# A nanobody against a bacterial YwbE family protein

The starting nanobody sat with its CDR3 loop along a strand of the target, a bacterial YwbE family protein. All structures and outcomes here were computed rather than measured, and real binding may differ.

Target sequence: MDGRKRSDIKPGARVQVVQKQDQRSGKLTEGVVERILTNSATHPHGIKVRLVGGVVGRVKAIIS

Starting nanobody: EVQLVESGGGLVQPGGSLRLSCAASGFTFSSNTMSWVRQAPGKGLEWIGRIEKDGDTAYNPSLKSLVTISRDNSKNTLYLQMNSLRAEDTATYYCATIVRVTDYFSRSYWGQGTTVTVSS

Predicted complex (target, then binder):
Amino acid sequence: MDGRKRSDIKPGARVQVVQKQDQRSGKLTEGVVERILTNSATHPHGIKVRLVGGVVGRVKAIIS
Amino acid sequence: EVQLVESGGGLVQPGGSLRLSCAASGFTFSSNTMSWVRQAPGKGLEWIGRIEKDGDTAYNPSLKSLVTISRDNSKNTLYLQMNSLRAEDTATYYCATIVRVTDYFSRSYWGQGTTVTVSS
């Protein structure tokens, strides 16, 4: 699943995100969702989350 | 290789206190945000809090009165102090961090967990 729908993402989900500084490189950070930061139901660039470990990024893939 | 090892869990009576430790190796501990999470039997993961490299903390509001997170960068060790424990605090407690694996990929790492049992 891509990460553009907030309802597809739950705290505790394993995801891959792209941080703002990594948008050009496409560098992925894989981790577990601590908190969903986007309030809207959808976002064209992916729902913004904070991962356990403090990283903030937009979801590009939901792993599990 | 990245390793996180939690310790200090055990059996405690309601109202008691415990301090958990997380020994870290294989990455630059002093430069990383460290987190505590827990999982009660049959339940999902619950975030407890995090501590930034400069010592700033953030906590789950529902647990704020229960816990204090600290770090000792000279010992590569993260701590979780828990007070006034209740049966609902029975869980496996994990420390976690995110570490750069390659130039294009970072990953979260978790310890094996340490189990805290609060008997009523």

Numbering runs sequentially along each chain, without an antibody scheme. The binder's Tyr104, Ser106 and Ser108 paired backbone to backbone with the strand carrying target Leu28 and Glu30. Beside them, binder Ile98 lay against target Thr29, Leu51 and Val55, while framework residues Val37 and Trp110 covered target Val52.

## The paired strand and its flanks

The first variant, with tyrosine in place of Phe105 in CDR3, showed a decline in predicted affinity from the starting design. The ring still lay against target Leu28 and Glu30 and added a hydrogen bond to the latter. However, binder Arg107 now approached the like charge of target Arg14, and binder Thr33 left target Gly53, which may have outweighed that bond.

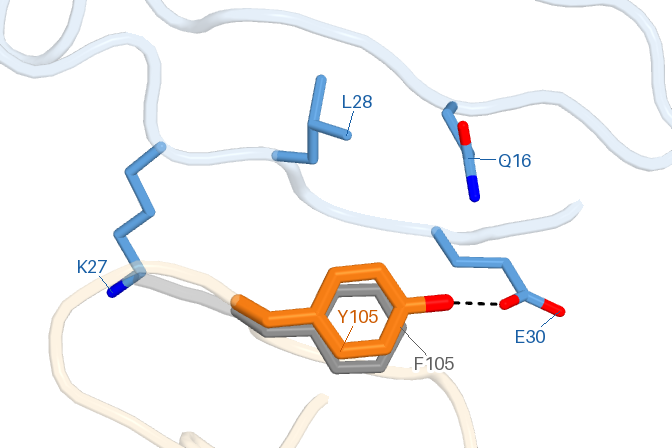
Tyrosine in place of Phe105 near target Leu28 and Glu30, with the old side chain gray, the new orange and target residues blue. Dashes in these pictures mark polar contacts in a single prediction; the discussion ignores those that don't recur across predictions.

With phenylalanine in place of Thr33 in CDR1 and tryptophan in place of Arg100 in CDR3, modelled binding was far worse than for the running best, still the starting design. Thr33 had touched target Gly53, and Arg100 had sat near target Lys27. The variant could not be placed reliably, so crowding by the rings is only a guess.

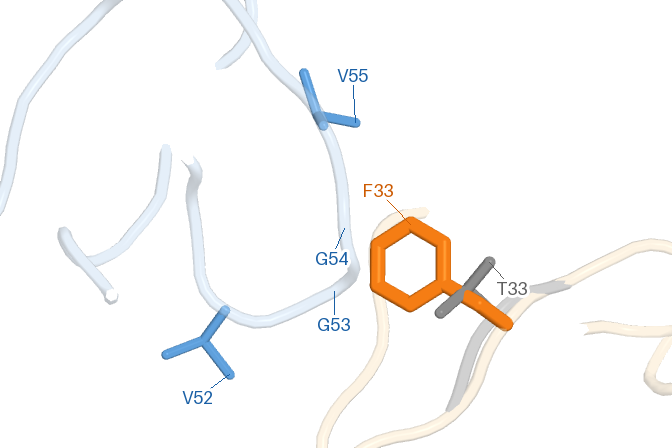
Phenylalanine in place of Thr33, overlaid on the earlier pose, beside target Val52 to Val55.

The variant with glutamine in place of binder Arg50 in CDR2 and histidine in place of Arg107 in CDR3 looked like a far worse binder in the prediction. These arginines had formed salt bridges with target Glu34 and Glu30, respectively. Losing that charge pairing plausibly hurt, though no dependable pose emerged.

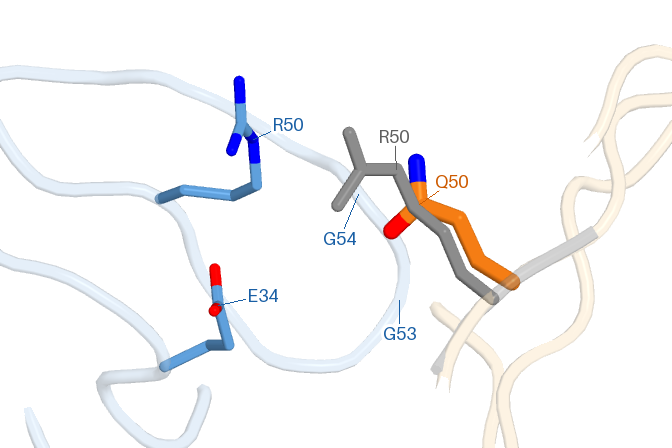
Glutamine in place of binder Arg50, with target Glu34, Arg50 and Gly54.

With serine in place of Ile98 and tyrosine in place of Phe105, computed affinity was far lower. The binding geometry was uncertain. The tyrosine alone had cost less, which suggests that a small polar serine served poorly where isoleucine had met target Leu51 and Val55.

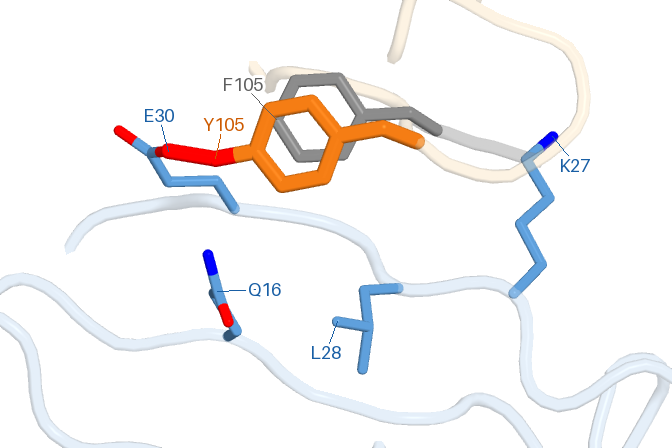
Tyrosine in place of Phe105, with target Gln16, Leu28 and Glu30.

Threonine in place of Ile98 and asparagine in place of Ser106 gave a poorer predicted binder than the running best. Ile98 had supplied nonpolar contact, and Ser106 had hydrogen-bonded to target Lys27 as well as the strand backbone. Without a trustworthy pose, the cause remained open.

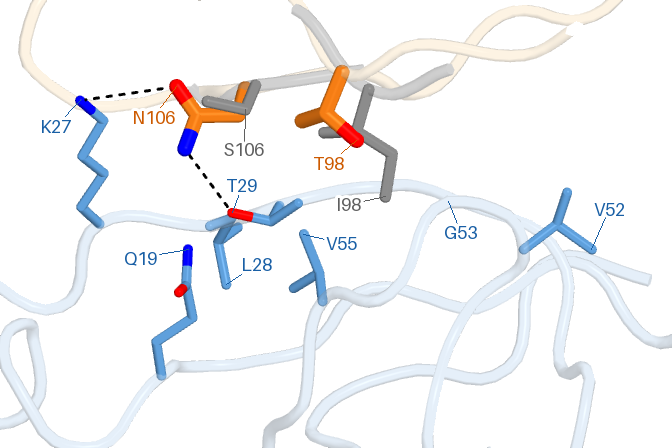
Asparagine in place of Ser106 and threonine in place of Ile98, with target Lys27, Thr29 and Val55.

Serine in place of Thr102 in CDR3 was predicted to leave binding about unchanged. Either residue only grazed target Lys27, so the missing methyl group probably mattered little. Threonine was kept.

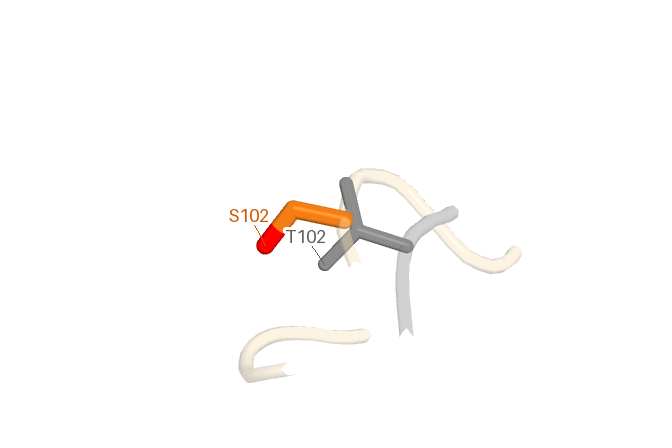
Serine in place of Thr102, with no target residue near enough to draw.

Valine in place of Ile98 with serine in place of Arg107 brought a decline in predicted affinity. The pair shortened a hydrophobic side chain and removed the charge that had paired with target Glu30. Either could have mattered, and the pose was unresolved.

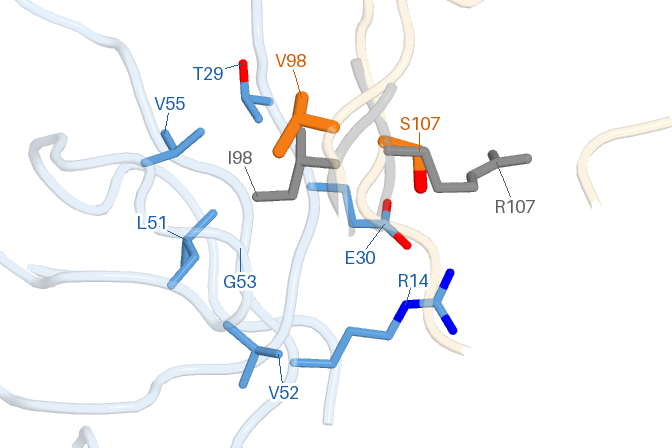
Valine in place of Ile98 and serine in place of Arg107, with target Thr29, Glu30 and Val55.

Versus the running best, glutamate in place of Ser106 was expected to bind worse. It kept the backbone pairing, formed a salt bridge with target Lys27 and hydrogen-bonded to target Thr29. Elsewhere, binder Thr33 and Ser35 lost their contacts with target Gly53, and binder Trp47 left target Glu34, so the local gains may have compromised the wider fit.

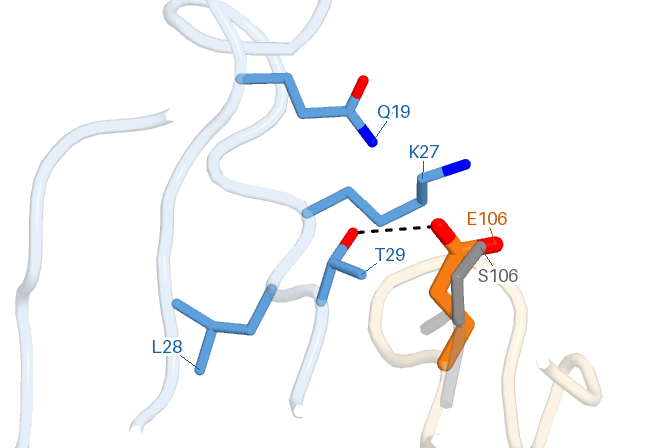
Glutamate in place of Ser106, with target Lys27, Leu28 and Thr29.

## CDR3 and the neighbouring loops

The variant with glutamine in place of Arg100 and phenylalanine in place of Ser108 looked like a far better binder in the prediction. Where arginine had set a positive charge beside target Lys27, glutamine touched the lysine and hydrogen-bonded to it. Phe108 kept a backbone hydrogen bond to target Glu30 and spread across target Glu30, Gly31 and Val32. Relief of repulsion and added surface could both have helped, and both replacements entered the new running best.

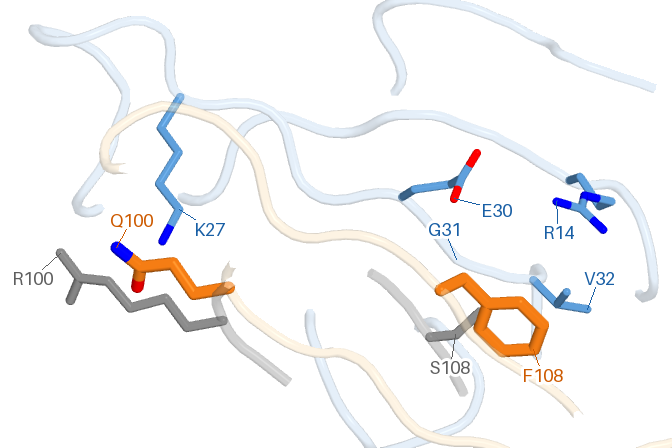
Phenylalanine in place of Ser108 and glutamine in place of Arg100, with target Lys27, Glu30 and Val32.

With glycine in place of Thr33 and proline in place of Phe108, computed affinity was far lower. Proline still touched target Glu30 but, having no backbone NH, could not donate a hydrogen bond to it, and contact with target Gly31 and Val32 disappeared. Glycine gave up only a faint contact with target Gly53, although its share was not isolated.

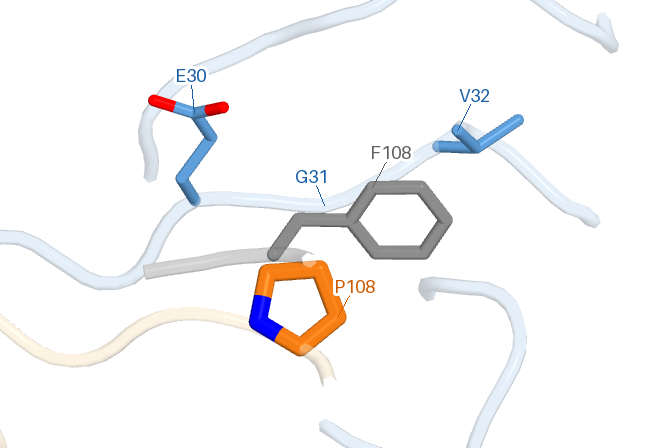
Proline in place of Phe108, with target Glu30, Gly31 and Val32.

Tyrosine in place of Ile98 and tryptophan in place of Gln100 made a far poorer predicted binder. The old residues had met target Thr29 and Lys27, respectively. Large rings may not have fitted there, but no reliable pose was available to show it.

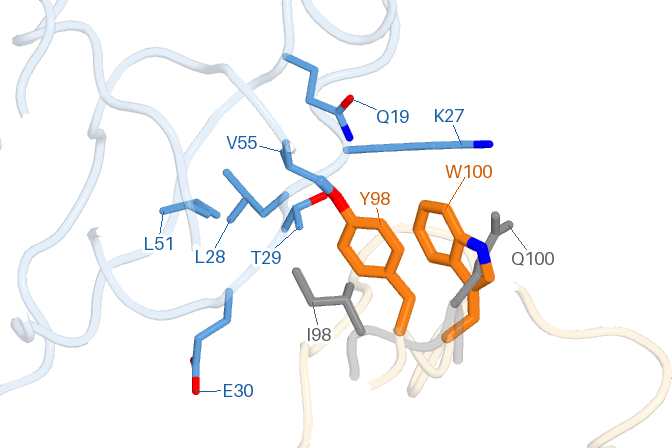
Tyrosine in place of Ile98 and tryptophan in place of Gln100, with target Lys27 and Thr29.

Arginine in place of Ser35 in CDR1 and methionine in place of Phe105 were predicted to weaken binding greatly. Serine had just brushed target Val52 and Gly53, while the ring had rested on target Gln16, Leu28 and Glu30. With placement uncertain, the added bulk and the lost ring both remained suspects.

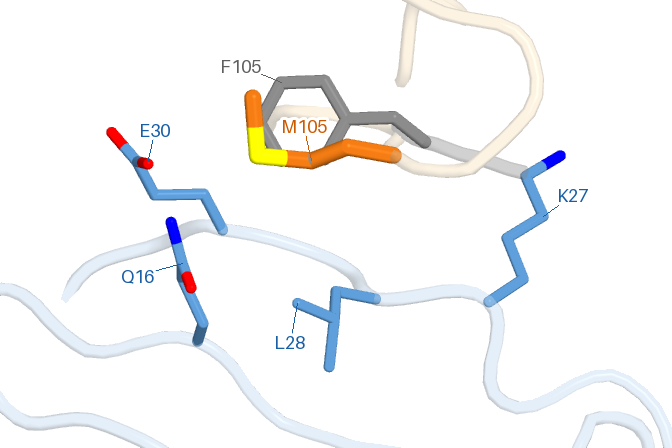
Methionine in place of Phe105, with target Gln16, Leu28 and Glu30.

Leucine in place of Ile98 showed a decline from the running best in predicted affinity. It still touched target Thr29, but the binder shifted: its Leu45 moved from target Val32 to Val52, and its Arg107 neared target Arg14. Side-chain shape therefore seemed to matter here, beyond hydrophobicity alone.

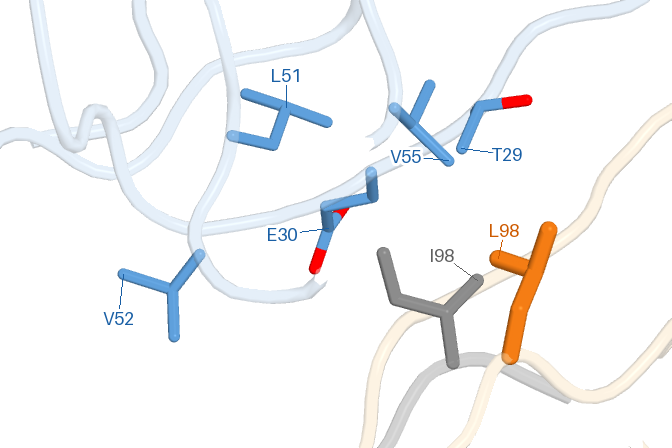
Leucine in place of Ile98, with target Thr29, Leu51 and Val55.

Versus the running best, serine in place of Thr33 with tryptophan in place of Phe105 was expected to bind far worse. Serine lost a marginal contact with target Gly53. Tryptophan held target Leu28 but lost target Gln16 and Glu30, and binder Phe108 lost its backbone bond to that glutamate. The larger ring may have disturbed the strand pairing.

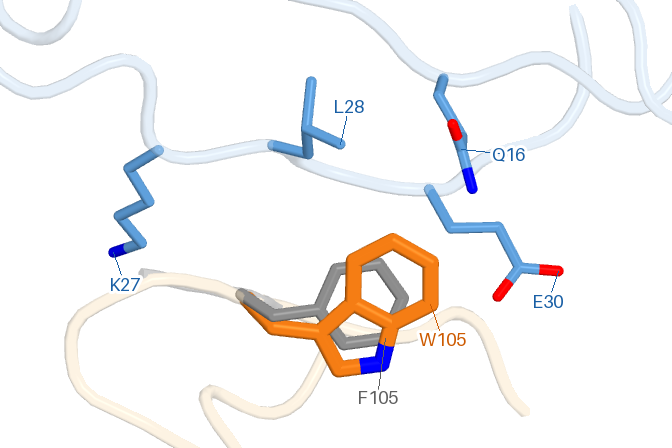
Tryptophan in place of Phe105, with target Gln16, Leu28 and Glu30.

The variant with asparagine in place of binder Arg50 and threonine in place of Phe108 looked far worse in predicted binding. Asparagine scarcely reached target Gly53 and Gly54, where arginine had rested. Threonine bonded to the backbone of target Glu30 and touched target Val52, but gave up target Gly31 and Val32. Lost surface perhaps outweighed the gains, which included a salt bridge from binder Arg107 to target Glu30.

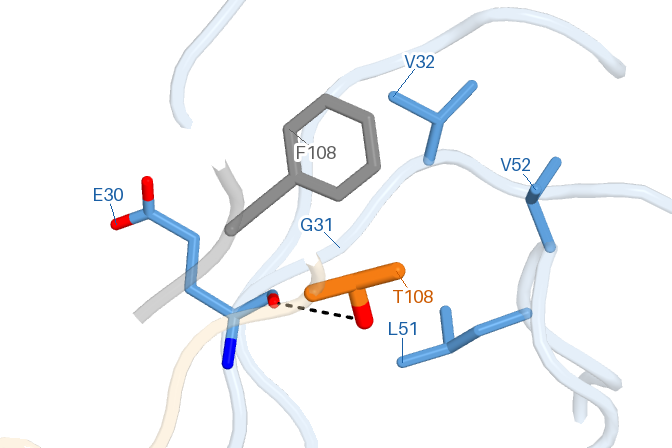
Threonine in place of Phe108, with target Glu30, Val32 and Val52.

With proline in place of Gln100 and aspartate in place of Tyr104, computed affinity was lower. Aspartate preserved the backbone bond with target Leu28, whereas proline lost the hydrogen bond and contact with target Lys27. That loss offered a possible explanation, without clearing the aspartate.

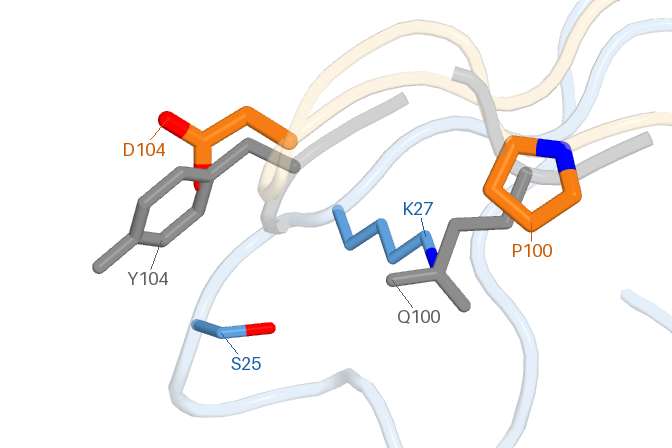
Aspartate in place of Tyr104 and proline in place of Gln100, with target Ser25 and Lys27.

## The edges of the strand pairing

Glutamine in place of Phe108 gave a better predicted binder and became the running best. Where the ring had lain on the surface, the amide hydrogen-bonded to the backbones of target Val32 and Val52. The residue still touched target Gly31, and its own backbone bonded to target Glu30 and Arg14. Binder Arg107 also regained its salt bridge. Glutamine apparently had the reach and polarity to satisfy backbone groups beside the target's hydrophobic side chains.

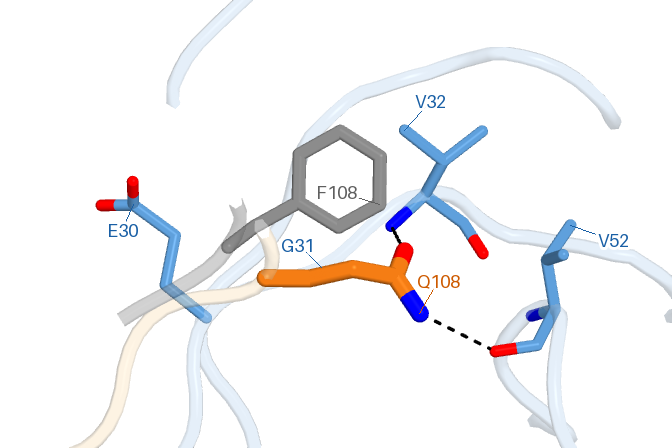
Glutamine in place of Phe108, with target Glu30, Gly31, Val32 and Val52.

Aspartate in place of Ser35 and leucine in place of Tyr104 were predicted to strengthen binding, and both were carried forward. Leucine kept the backbone bond with target Leu28 and added contact with target Lys27, whose long aliphatic stem can suit a nonpolar neighbour. Aspartate, like serine, only skimmed target Gly53. The visible gain lay with leucine, but neither replacement was tested alone.

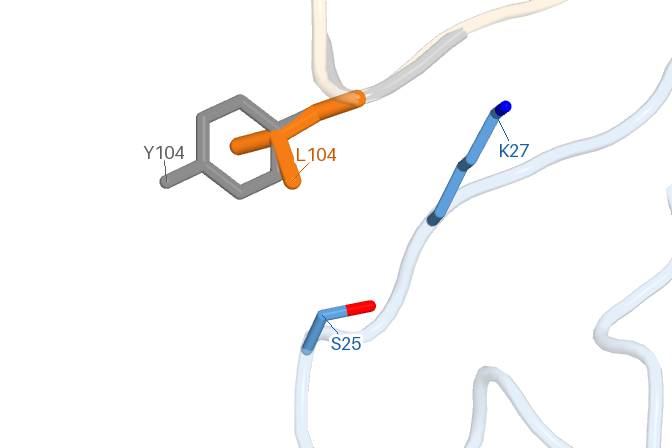
Leucine in place of Tyr104, with target Ser25 and Lys27.

Alanine in place of both Asp35 and Gln108 brought a large decline in predicted affinity. Position 35 stayed at the fringe of contact, while Ala108 retained only the backbone pairing with target Glu30, and binder Arg107 lost its salt bridge. This fitted an important role for the glutamine's hydrogen bonds, though losing the aspartate could have contributed.

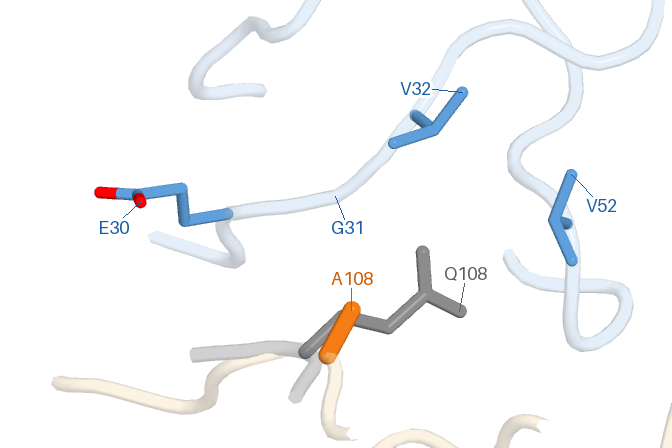
Alanine in place of Gln108, with target Glu30, Val32 and Val52.

## The whole interface

The overall best design carried Asp35, Gln100, Leu104 and Gln108. It was predicted to bind far better than the start, with a confidently modelled interface.

Final nanobody: EVQLVESGGGLVQPGGSLRLSCAASGFTFSSNTMDWVRQAPGKGLEWIGRIEKDGDTAYNPSLKSLVTISRDNSKNTLYLQMNSLRAEDTATYYCATIVQVTDLFSRQYWGQGTTVTVSS

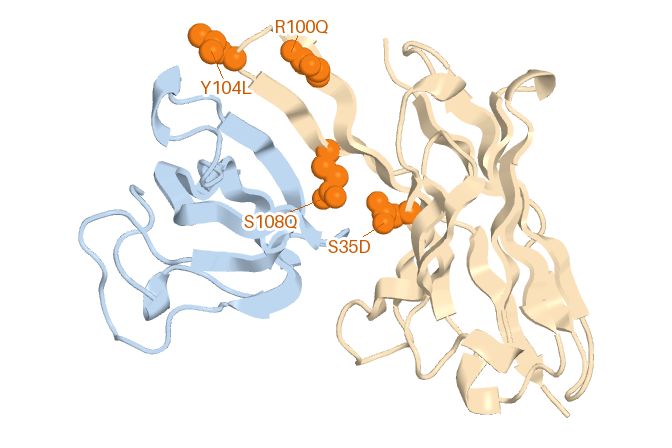
The final complex, with the target pale blue, the binder pale orange and side chains that differ from the start as orange spheres.

The predictions favored a binder whose positions 104, 106 and 108 paired with the backbone of target Leu28 and Glu30. Along that stretch they preferred leucine at 104 against target Lys27, phenylalanine at 105, a small serine at 106, arginine at 107 for target Glu30, and glutamine at 108 reaching the backbones of target Val32 and Val52. In support, they favored isoleucine at binder position 98 and neutral glutamine at 100, while the binder's Val37 and Trp110, never varied, gave target Val52 hydrophobic cover.

Single replacements argued against leucine at 98, tyrosine at 105 and glutamate at 106, even though the last two added polar bonds. Paired replacements suggested, less certainly, avoiding large rings at 33, 98 and 100, proline or alanine at 108, and removal of the binder's arginines at 50 and 107.